Designing a minibinder against a Flavobacteriaceae aspartate kinase

Target sequence: MKSNIEETRQKCVLLKSFPKFQQIENVIDRICHTNNDGIQISVLGKLEGINLDTHPAVSWNELKNHCEDELILTSNSGMVSNPEIGAFFIVGFLAPIFLQEINGKKIGSMSTGLYGILRGLGIDQDRVTACSKSLSSGNYLLIVRGSRDEIMKLEDNIKELD

Starting binder, 75 residues: QKKKNKKKKMKKLMKKLRKAKKMFKKILKKADSSGSSEEAIFKEAAAASLFARIEIEMMDELEDEELEALAEEFQ

Modelled complex:
Amino acid sequence: MKSNIEETRQKCVLLKSFPKFQQIENVIDRICHTNNDGIQISVLGKLEGINLDTHPAVSWNELKNHCEDELILTSNSGMVSNPEIGAFFIVGFLAPIFLQEINGKKIGSMSTGLYGILRGLGIDQDRVTACSKSLSSGNYLLIVRGSRDEIMKLEDNIKELD
Amino acid sequence: QKKKNKKKKMKKLMKKLRKAKKMFKKILKKADSSGSSEEAIFKEAAAASLFARIEIEMMDELEDEELEALAEEFQ
Repeated sequence: MKSNIEETRQKCVLLKSFPKFQQIENVIDRICHTNNDGIQISVLGKLEGINLDTHPAVSWNELKNHCEDELILTSNSGMVSNPEIGAFFIVGFLAPIFLQEINGKKIGSMSTGLYGILRGLGIDQDRVTACSKSLSSGNYLLIVRGSRDEIMKLEDNIKELD
Repeated sequence: QKKKNKKKKMKKLMKKLRKAKKMFKKILKKADSSGSSEEAIFKEAAAASLFARIEIEMMDELEDEELEALAEEFQ
């Protein structure tokens, strides 16, 4: 009884990886077209080399322009180089956390930074480890935080897309 | 009374954040001097986790007006 009440008060997190950025764009587009009060979104993706013709942050700006609700996607983006994963971009609500510097080093740049941050969101160890490997392989991570009802609705919508 | 409780909770979270930063700094200094031990790696991950949890709790306490005001201050 008490555990259900506490779960209802706590925000829930969806973490899912996709091989194509377009799949994430489709999910975010759906979120923007529904009643999405209190939804927080972040996207992570691996940067392929230093001198890319199309920078992933440019793709993120295009996504923001596509979505009319810029507060979901605005202002917070950056890049880190992580010894376990390589260089990857972060956009959305997690970007300030990944970019925070401690002794001149970004938390996201630490070998354990991605793992620690995702664990801090309440995501279990096995899911974090699997998603970190997926990111290292060149897939994209979608992270959505919100109420239980909003997250459950989103999970159902994603199943329909599959 | 709601504003006073929110301000008190925010001050408490800021204090926790400062303590987490101090702990992080100590962990990083020890890792530099002793190398990459399994214990140092575990402590680093735990510190990142604590830091992220505190930041997320702070985000939950801000209203839309407060978020916009903070964004303007940093722009």

The site on the aspartate kinase combines a hydrophobic patch (Phe93, Ile97, Ile102, Ile107, Met110) with a helical stretch from Thr112 to Leu121 that includes Gly116 and Gly120. Polar residues such as Gln100, Asn103 and Arg145 also lie within reach. The binder's first helix starts out over the target's Ile102, while its second runs from Thr112 toward Arg145.

All structures and binding effects here are computed, and however reasonable they look, none has been measured. Each variant carries substitutions in the binder and is compared with its parent, the best design up to that point.

1. Q: How does a variant with Glu44→Asp, Ala48→Tyr and Ile56→Val, all in helix 2, compare with the starting design?
A: It is predicted to bind far more weakly and has no reliable docked structure. In the parent, Glu44 hydrogen-bonds to the target's Thr112, Ala48 lies against Gly116, and Ile56 meets Phe93, Ile97, Leu121 and Arg145. Shorter side chains may fall short of their partners, and tyrosine may not fit over the glycine, but these effects cannot be separated.

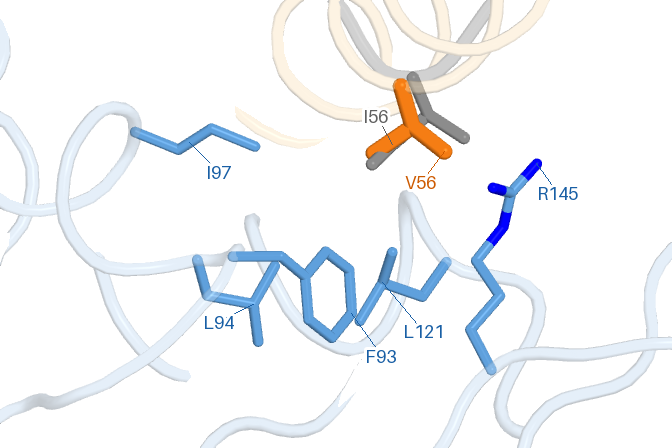
Ile56→Val near Phe93, Ile97, Leu121 and Arg145, with the old side chain gray, the new one orange and target residues blue. Throughout, dashed lines are the polar contacts of just the one model drawn; the text follows the consensus of the predictions, so the two can differ.

2. Q: What happens with Leu28→Trp, Ala48→Asn and Arg53→Lys together?
A: The calculation strongly disfavors them and leaves the binder's placement uncertain. The parent's Leu28 rests on the target's Ile102 and Met110, while Arg53 only grazes Arg119 and Gly120. Crowding by tryptophan, or by asparagine where Ala48 faces the target's Gly116, is plausible, though no substitution can be singled out.

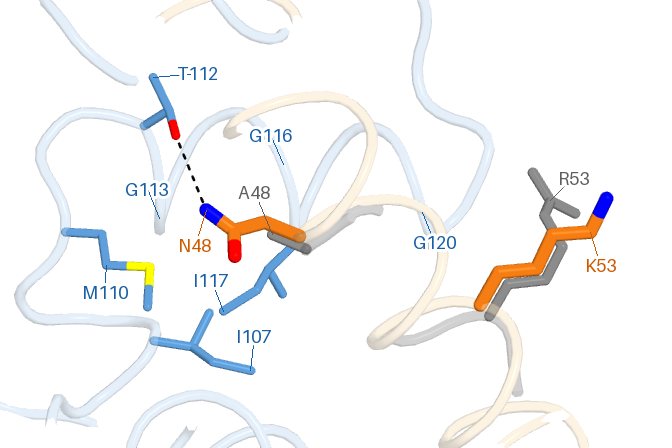
Ala48→Asn and Arg53→Lys beside the target's Thr112, Gly116, Ile117 and Gly120.

3. Q: What is the effect of Leu28→Phe in helix 1?
A: This variant underperforms in silico. Phenylalanine keeps leucine's contacts with the target's Ile102 and Met110 and also reaches Asn103. Elsewhere, however, the binder's Lys21 loses Ile102 and its Ile56 loses Ile97, suggesting that the larger ring is accommodated at the expense of the overall fit.

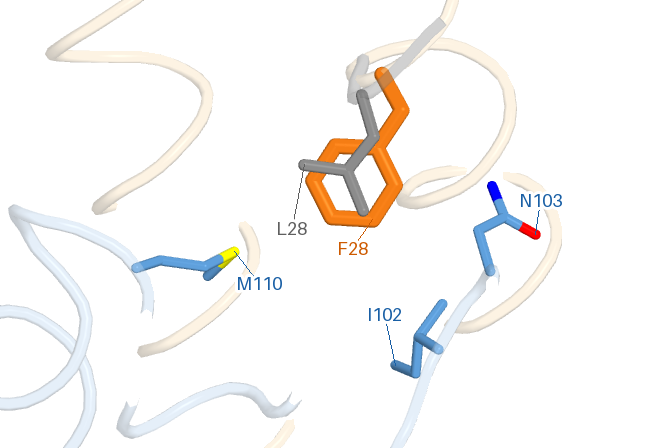
Leu28→Phe with the target's Ile102, Asn103 and Met110.

4. Q: How does Ala45→Asn in helix 2 fare?
A: Predicted binding is much weaker, and no dependable complex emerges. The parent's Ala45 sits so close to the target's Thr112 that its own backbone hydrogen-bonds to it. A larger, polar side chain probably obstructs that approach.

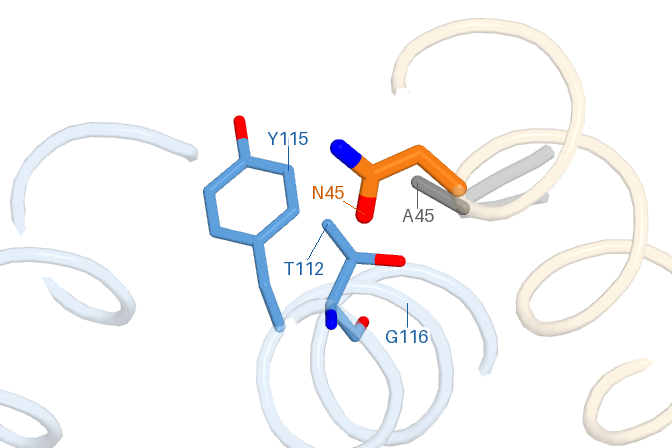
Ala45→Asn near the target's Thr112, Tyr115 and Gly116.

5. Q: What follows from Lys21→Met in helix 1?
A: The calculation disfavors it and cannot place the binder with confidence. Lys21 leans on the target's Ile102, which methionine might seem well suited to do. The contacts do not explain the result, though a charged tip may be useful at this position.

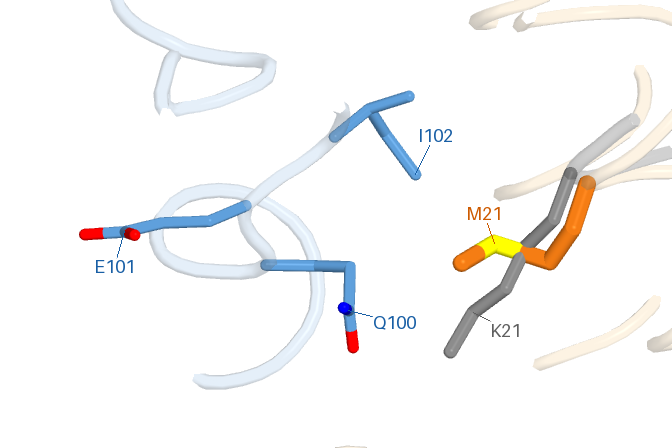
Lys21→Met beside the target's Gln100, Glu101 and Ile102.

6. Q: How does the design respond to Phe24→Arg in helix 1?
A: It is predicted to bind far more weakly, with no settled binding geometry. The parent's Phe24 covers the target's Ile102, Ile107 and Met110. Arginine likely fails to match that hydrophobic fit, and it brings a charge that is costly to bury.

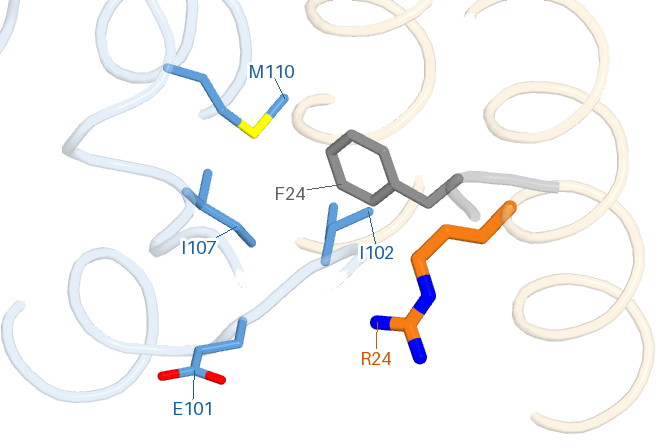
Phe24→Arg among the target's Ile102, Ile107 and Met110.

7. Q: Where do Ile41→Leu, Ala45→Asp and Ala48→Gly leave the design?
A: It underperforms badly in silico, and its docking is unresolved. In the parent, Ile41 just brushes the target's Thr112, while the alanines lie against Thr112 and Gly116. Aspartate puts a charge into a tight space, and glycine removes a methyl group and tends to loosen helices. Either could contribute, but neither is tested alone.

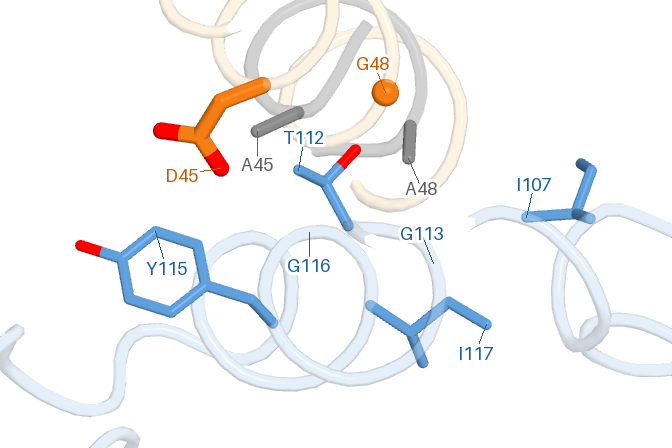
Ala45→Asp and Ala48→Gly facing the target's Thr112, Tyr115, Gly116 and Ile117.

8. Q: What is the effect of Lys25→Arg in helix 1?
A: The variant is predicted to bind more tightly and becomes the parent. Arg25 keeps lysine's contact with the target's Asn103 and adds a hydrogen bond to it through the binder's backbone. The binder's Phe51 also gains contact with Ile97. Since lysine has the same backbone, arginine probably helps by subtly changing how the binder sits.

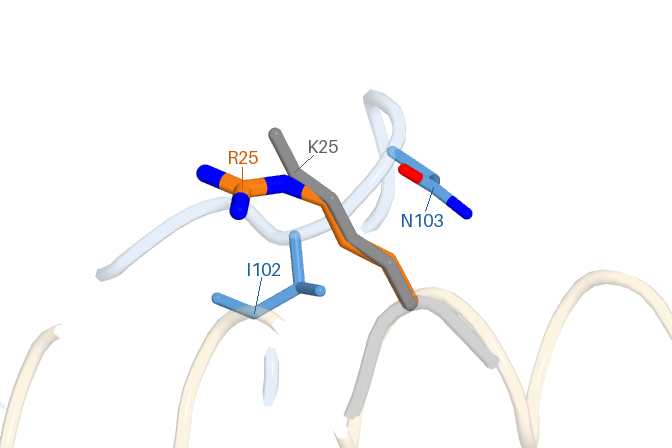
Lys25→Arg next to the target's Ile102 and Asn103.

9. Q: How do Phe24→Tyr and Lys29→Asp fare as a pair?
A: They are heavily disfavored by the calculation, which finds no trustworthy arrangement. The parent's Phe24 sits on the target's hydrophobic patch, and Lys29 makes only glancing contact with Asn103. One substitution adds a hydroxyl, while the other reverses a charge and may weaken the helix; this variant cannot apportion the loss.

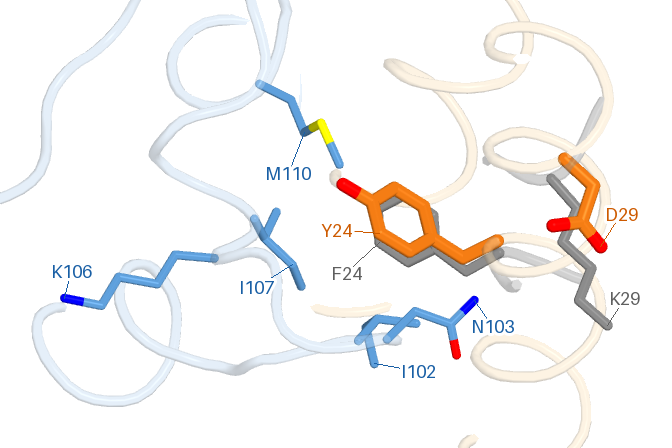
Phe24→Tyr and Lys29→Asp near the target's Ile102, Asn103, Lys106, Ile107 and Met110.

10. Q: What does Ala52→Val in helix 2 do?
A: It weakens predicted binding. Alanine touches the target's Ile117, and valine extends to Gly120 and Leu121 as well. The binder's Arg53 also settles against Gly120, but its Phe51 loses Ile97. The branched side chain may wedge the helix out of position, so added contact need not mean a better fit.

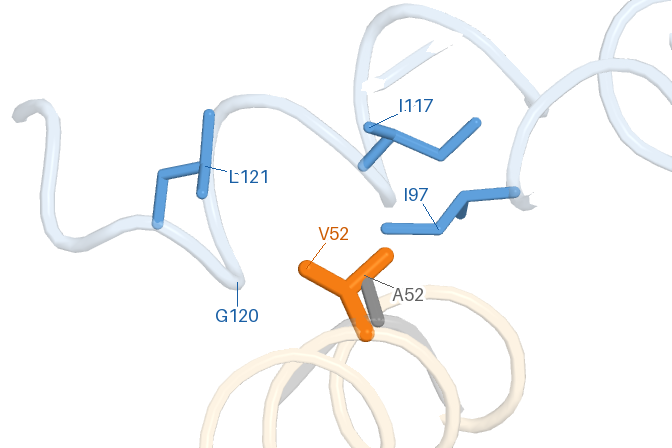
Ala52→Val with the target's Ile97, Ile117, Gly120 and Leu121.

11. Q: What happens with Phe24→Tyr alone?
A: This variant underperforms its parent in silico, though by less than the pair in variant 9, implying that Lys29→Asp adds to the loss there. Tyrosine meets the same target residues as phenylalanine: Ile102, Ile107 and Met110. The binder's Phe51 loses Ile97, so the hydroxyl may disturb the packing in this particular parent.

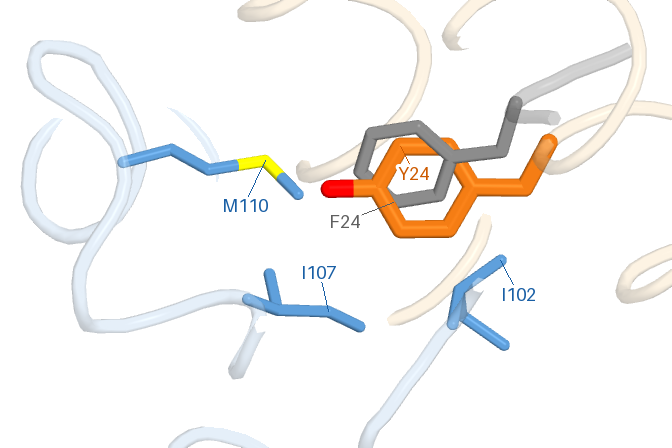
Phe24→Tyr against the target's Ile102, Ile107 and Met110.

12. Q: How does a variant with Lys21→Leu and Phe24→Trp compare?
A: It is predicted to bind much more weakly and lacks a well-defined complex. Both original residues contact the target's Ile102, with Phe24 also spanning Ile107 and Met110. Tryptophan may be too large, and leucine removes a charge as methionine did in variant 5, but their separate effects are unknown.

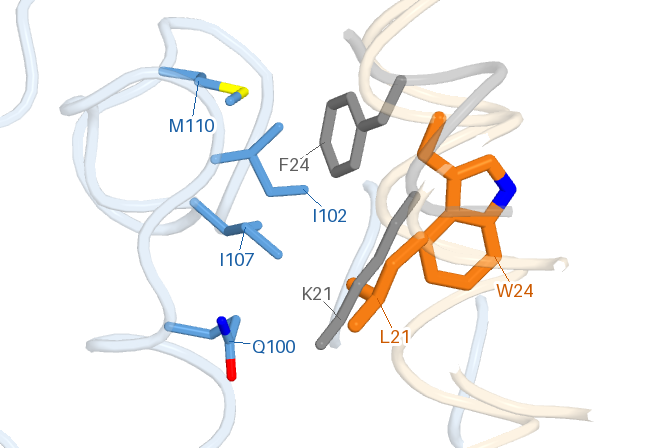
Lys21→Leu and Phe24→Trp around the target's Gln100, Ile102, Ile107 and Met110.

13. Q: What is the outcome of Lys21→Tyr?
A: The calculation disfavors it sharply and gives no reliable placement. A rigid ring replaces the flexible chain that rests on the target's Ile102. Every uncharged replacement tried here belongs to a poorer variant, which suggests that lysine's charge matters, perhaps for staying solvated, although it has no identified salt bridge with the target.

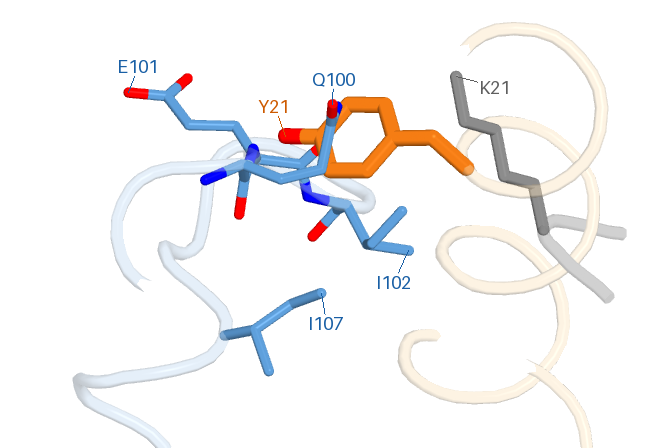
Lys21→Tyr, overlaid on the parent's pose, near the target's Gln100, Glu101, Ile102 and Ile107.

14. Q: What results from combining Lys12→Arg, Ser49→Ala and Phe51→Met?
A: Predicted binding is far tighter, and this variant becomes the parent. Position 12 has no lasting target contact before or after. Ala49 gives up serine's hydrogen bond to the target's Gly120 backbone, stays against Gly116 and gains Arg119. Met51 keeps Ile107 and exchanges Ile97 and Gln100 for Ile102. Elsewhere, the binder's Arg53 now hydrogen-bonds to the Gly120 backbone, Glu55 hydrogen-bonds to Gln100, and Ile41 rests on Thr112. A small alanine and a flexible methionine may let helix 2 seat better, but the credit belongs to the whole set.

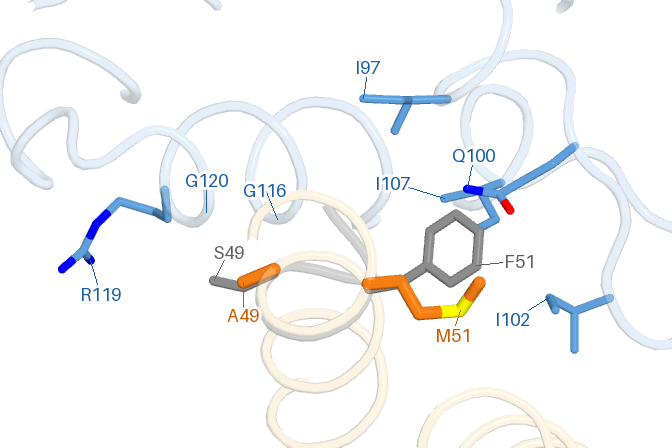
Ser49→Ala and Phe51→Met with the target's Gln100, Ile102, Ile107, Gly116, Arg119 and Gly120.

15. Q: How do Met51→His and Arg53→Thr perform together?
A: They underperform by a wide margin in silico, leaving the docking in doubt. The parent's Met51 lies against the target's Ile102 and Ile107, a nonpolar setting that probably suits histidine poorly. Arg53, which bonds to the target's Gly120 backbone, is replaced too, so either change could be responsible.

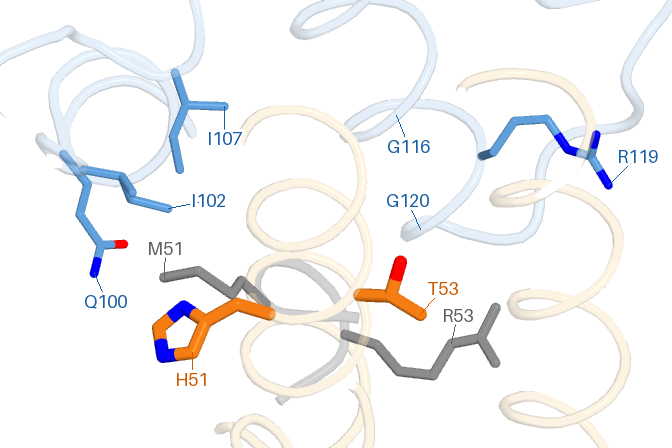
Met51→His and Arg53→Thr near the target's Ile102, Ile107, Arg119 and Gly120.

16. Q: What does Ala49→Leu in helix 2 do?
A: The variant is predicted to bind far more weakly. Leucine retains the target's Gly116 and Arg119 and adds Gly120, while the binder's Glu44 gains a hydrogen bond to Thr112. Arg53 still touches the target's Gly120 but loses its hydrogen bond there. Leucine is probably too bulky for a space that accepts serine or alanine.

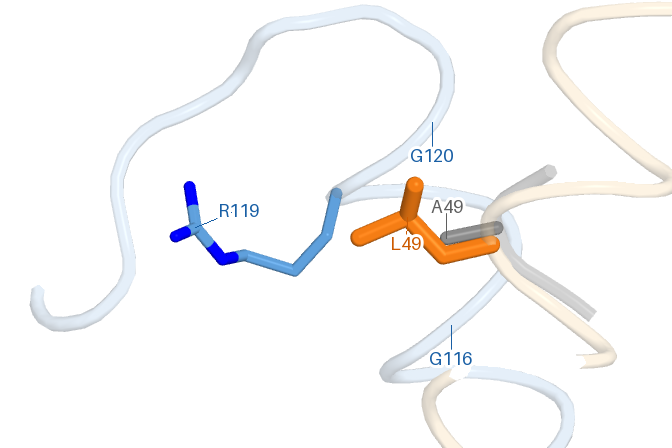
Ala49→Leu facing the target's Gly116, Arg119 and Gly120.

17. Q: How does Arg53→Thr fare alone?
A: It is strongly disfavored by the calculation, with no convincing bound structure, so it could by itself account for variant 15. Threonine is likely too short to reach the target's Gly120 as arginine does. Its branched side chain also suits helices poorly, so the lost hydrogen bond need not be the main cause.

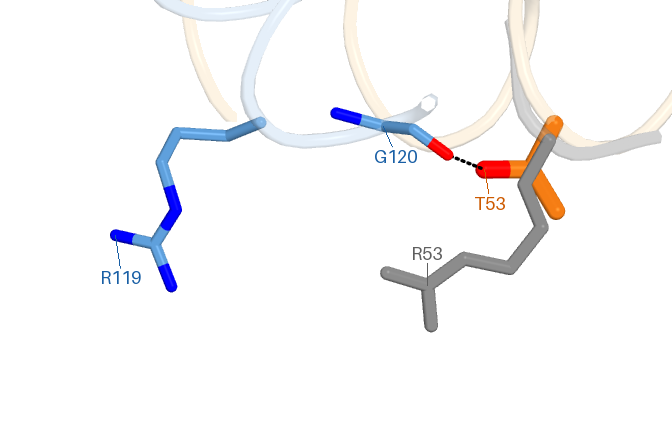
Arg53→Thr beside the target's Arg119 and Gly120.

18. Q: What follows from Arg25→Lys, Met51→Gly and Glu61→Thr?
A: Predicted binding falls steeply, and the binder's position becomes uncertain. Lys25 reverses the substitution favored in variant 8, next to the target's Asn103. Gly51 removes the side chain that meets Ile102 and Ile107, while the parent's Glu61 has no persistent target contact. The first two are plausible causes, but neither is isolated here.

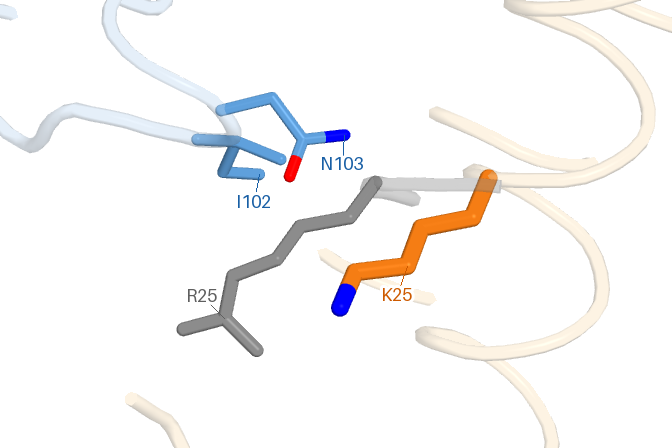
Arg25→Lys next to the target's Ile102 and Asn103.

19. Q: How do Phe24→Tyr and Ile41→Leu fare together?
A: This variant outperforms its parent in silico, and both substitutions are kept. Tyr24 still meets the target's Ile102, Ile107 and Met110, and Leu41, like isoleucine, meets Thr112. The binder's Glu44, Met59 and Ala71 gain contact with the target's Thr112, Phe93 and Pro96, respectively. Arg53 loses its hydrogen bond to Gly120, so that bond appears dispensable. Tyrosine was disfavored in variant 11; Leu41 or the substitutions from variant 14 may explain the difference.

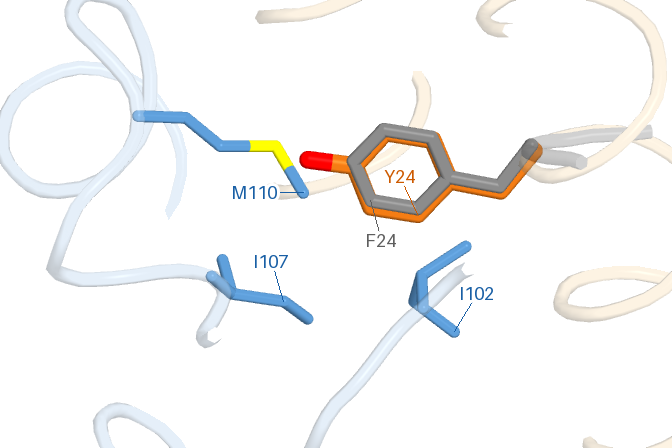
Phe24→Tyr with the target's Ile102, Ile107 and Met110.

The best design overall is variant 19, which carries Lys12→Arg, Phe24→Tyr, Lys25→Arg, Ile41→Leu, Ser49→Ala and Phe51→Met. It is predicted to bind far more tightly than the starting design, with a confidently modelled interface.

Final sequence: QKKKNKKKKMKRLMKKLRKAKKMYRKILKKADSSGSSEEALFKEAAAAALMARIEIEMMDELEDEELEALAEEFQ

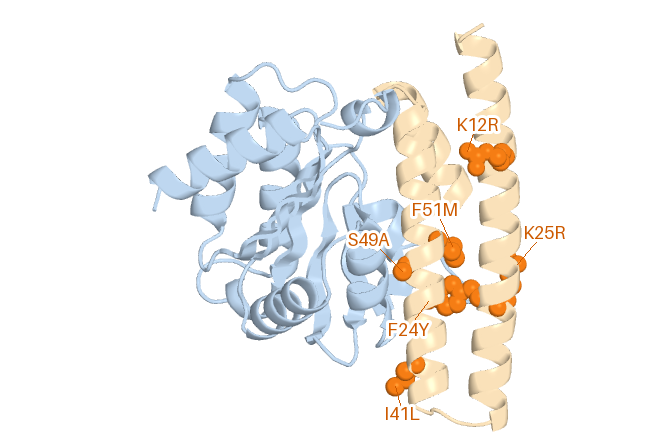
The whole final complex, with the target pale blue, the binder pale orange and side chains that differ from the start shown as orange spheres.

What does this target want from a binder? The predictions favor moderately sized side chains over its Ile102, Ile107 and Met110: phenylalanine or, in the final setting, tyrosine at binder position 24, leucine at 28 and methionine at 51. Beside these, they favor Lys21 against the target's Ile102 and Arg25 against its Asn103.

Along the target's helix from Thr112 to Leu121, the calculations prefer alanines at binder positions 45, 48, 49 and 52, with Leu41 and Glu44 meeting Thr112 and arginine retained at 53. Farther along, the best design places Glu55 and Met59 against the target's Ile97, and Ile56 against Leu121 and Arg145. Its Glu55 also hydrogen-bonds to Gln100, Asp60 forms salt bridges with Lys11 and Arg145, and Ala71 and Phe74 in helix 3 rest on Pro96, although none of these positions is tested alone.

The predictions argue against enlarging the closely packed alanines, putting phenylalanine at 28 or arginine at 24, replacing Lys21 with a hydrophobic residue, or shortening Arg53 to threonine. Throughout, they favor a close fit of the whole interface over extra contact from one larger side chain.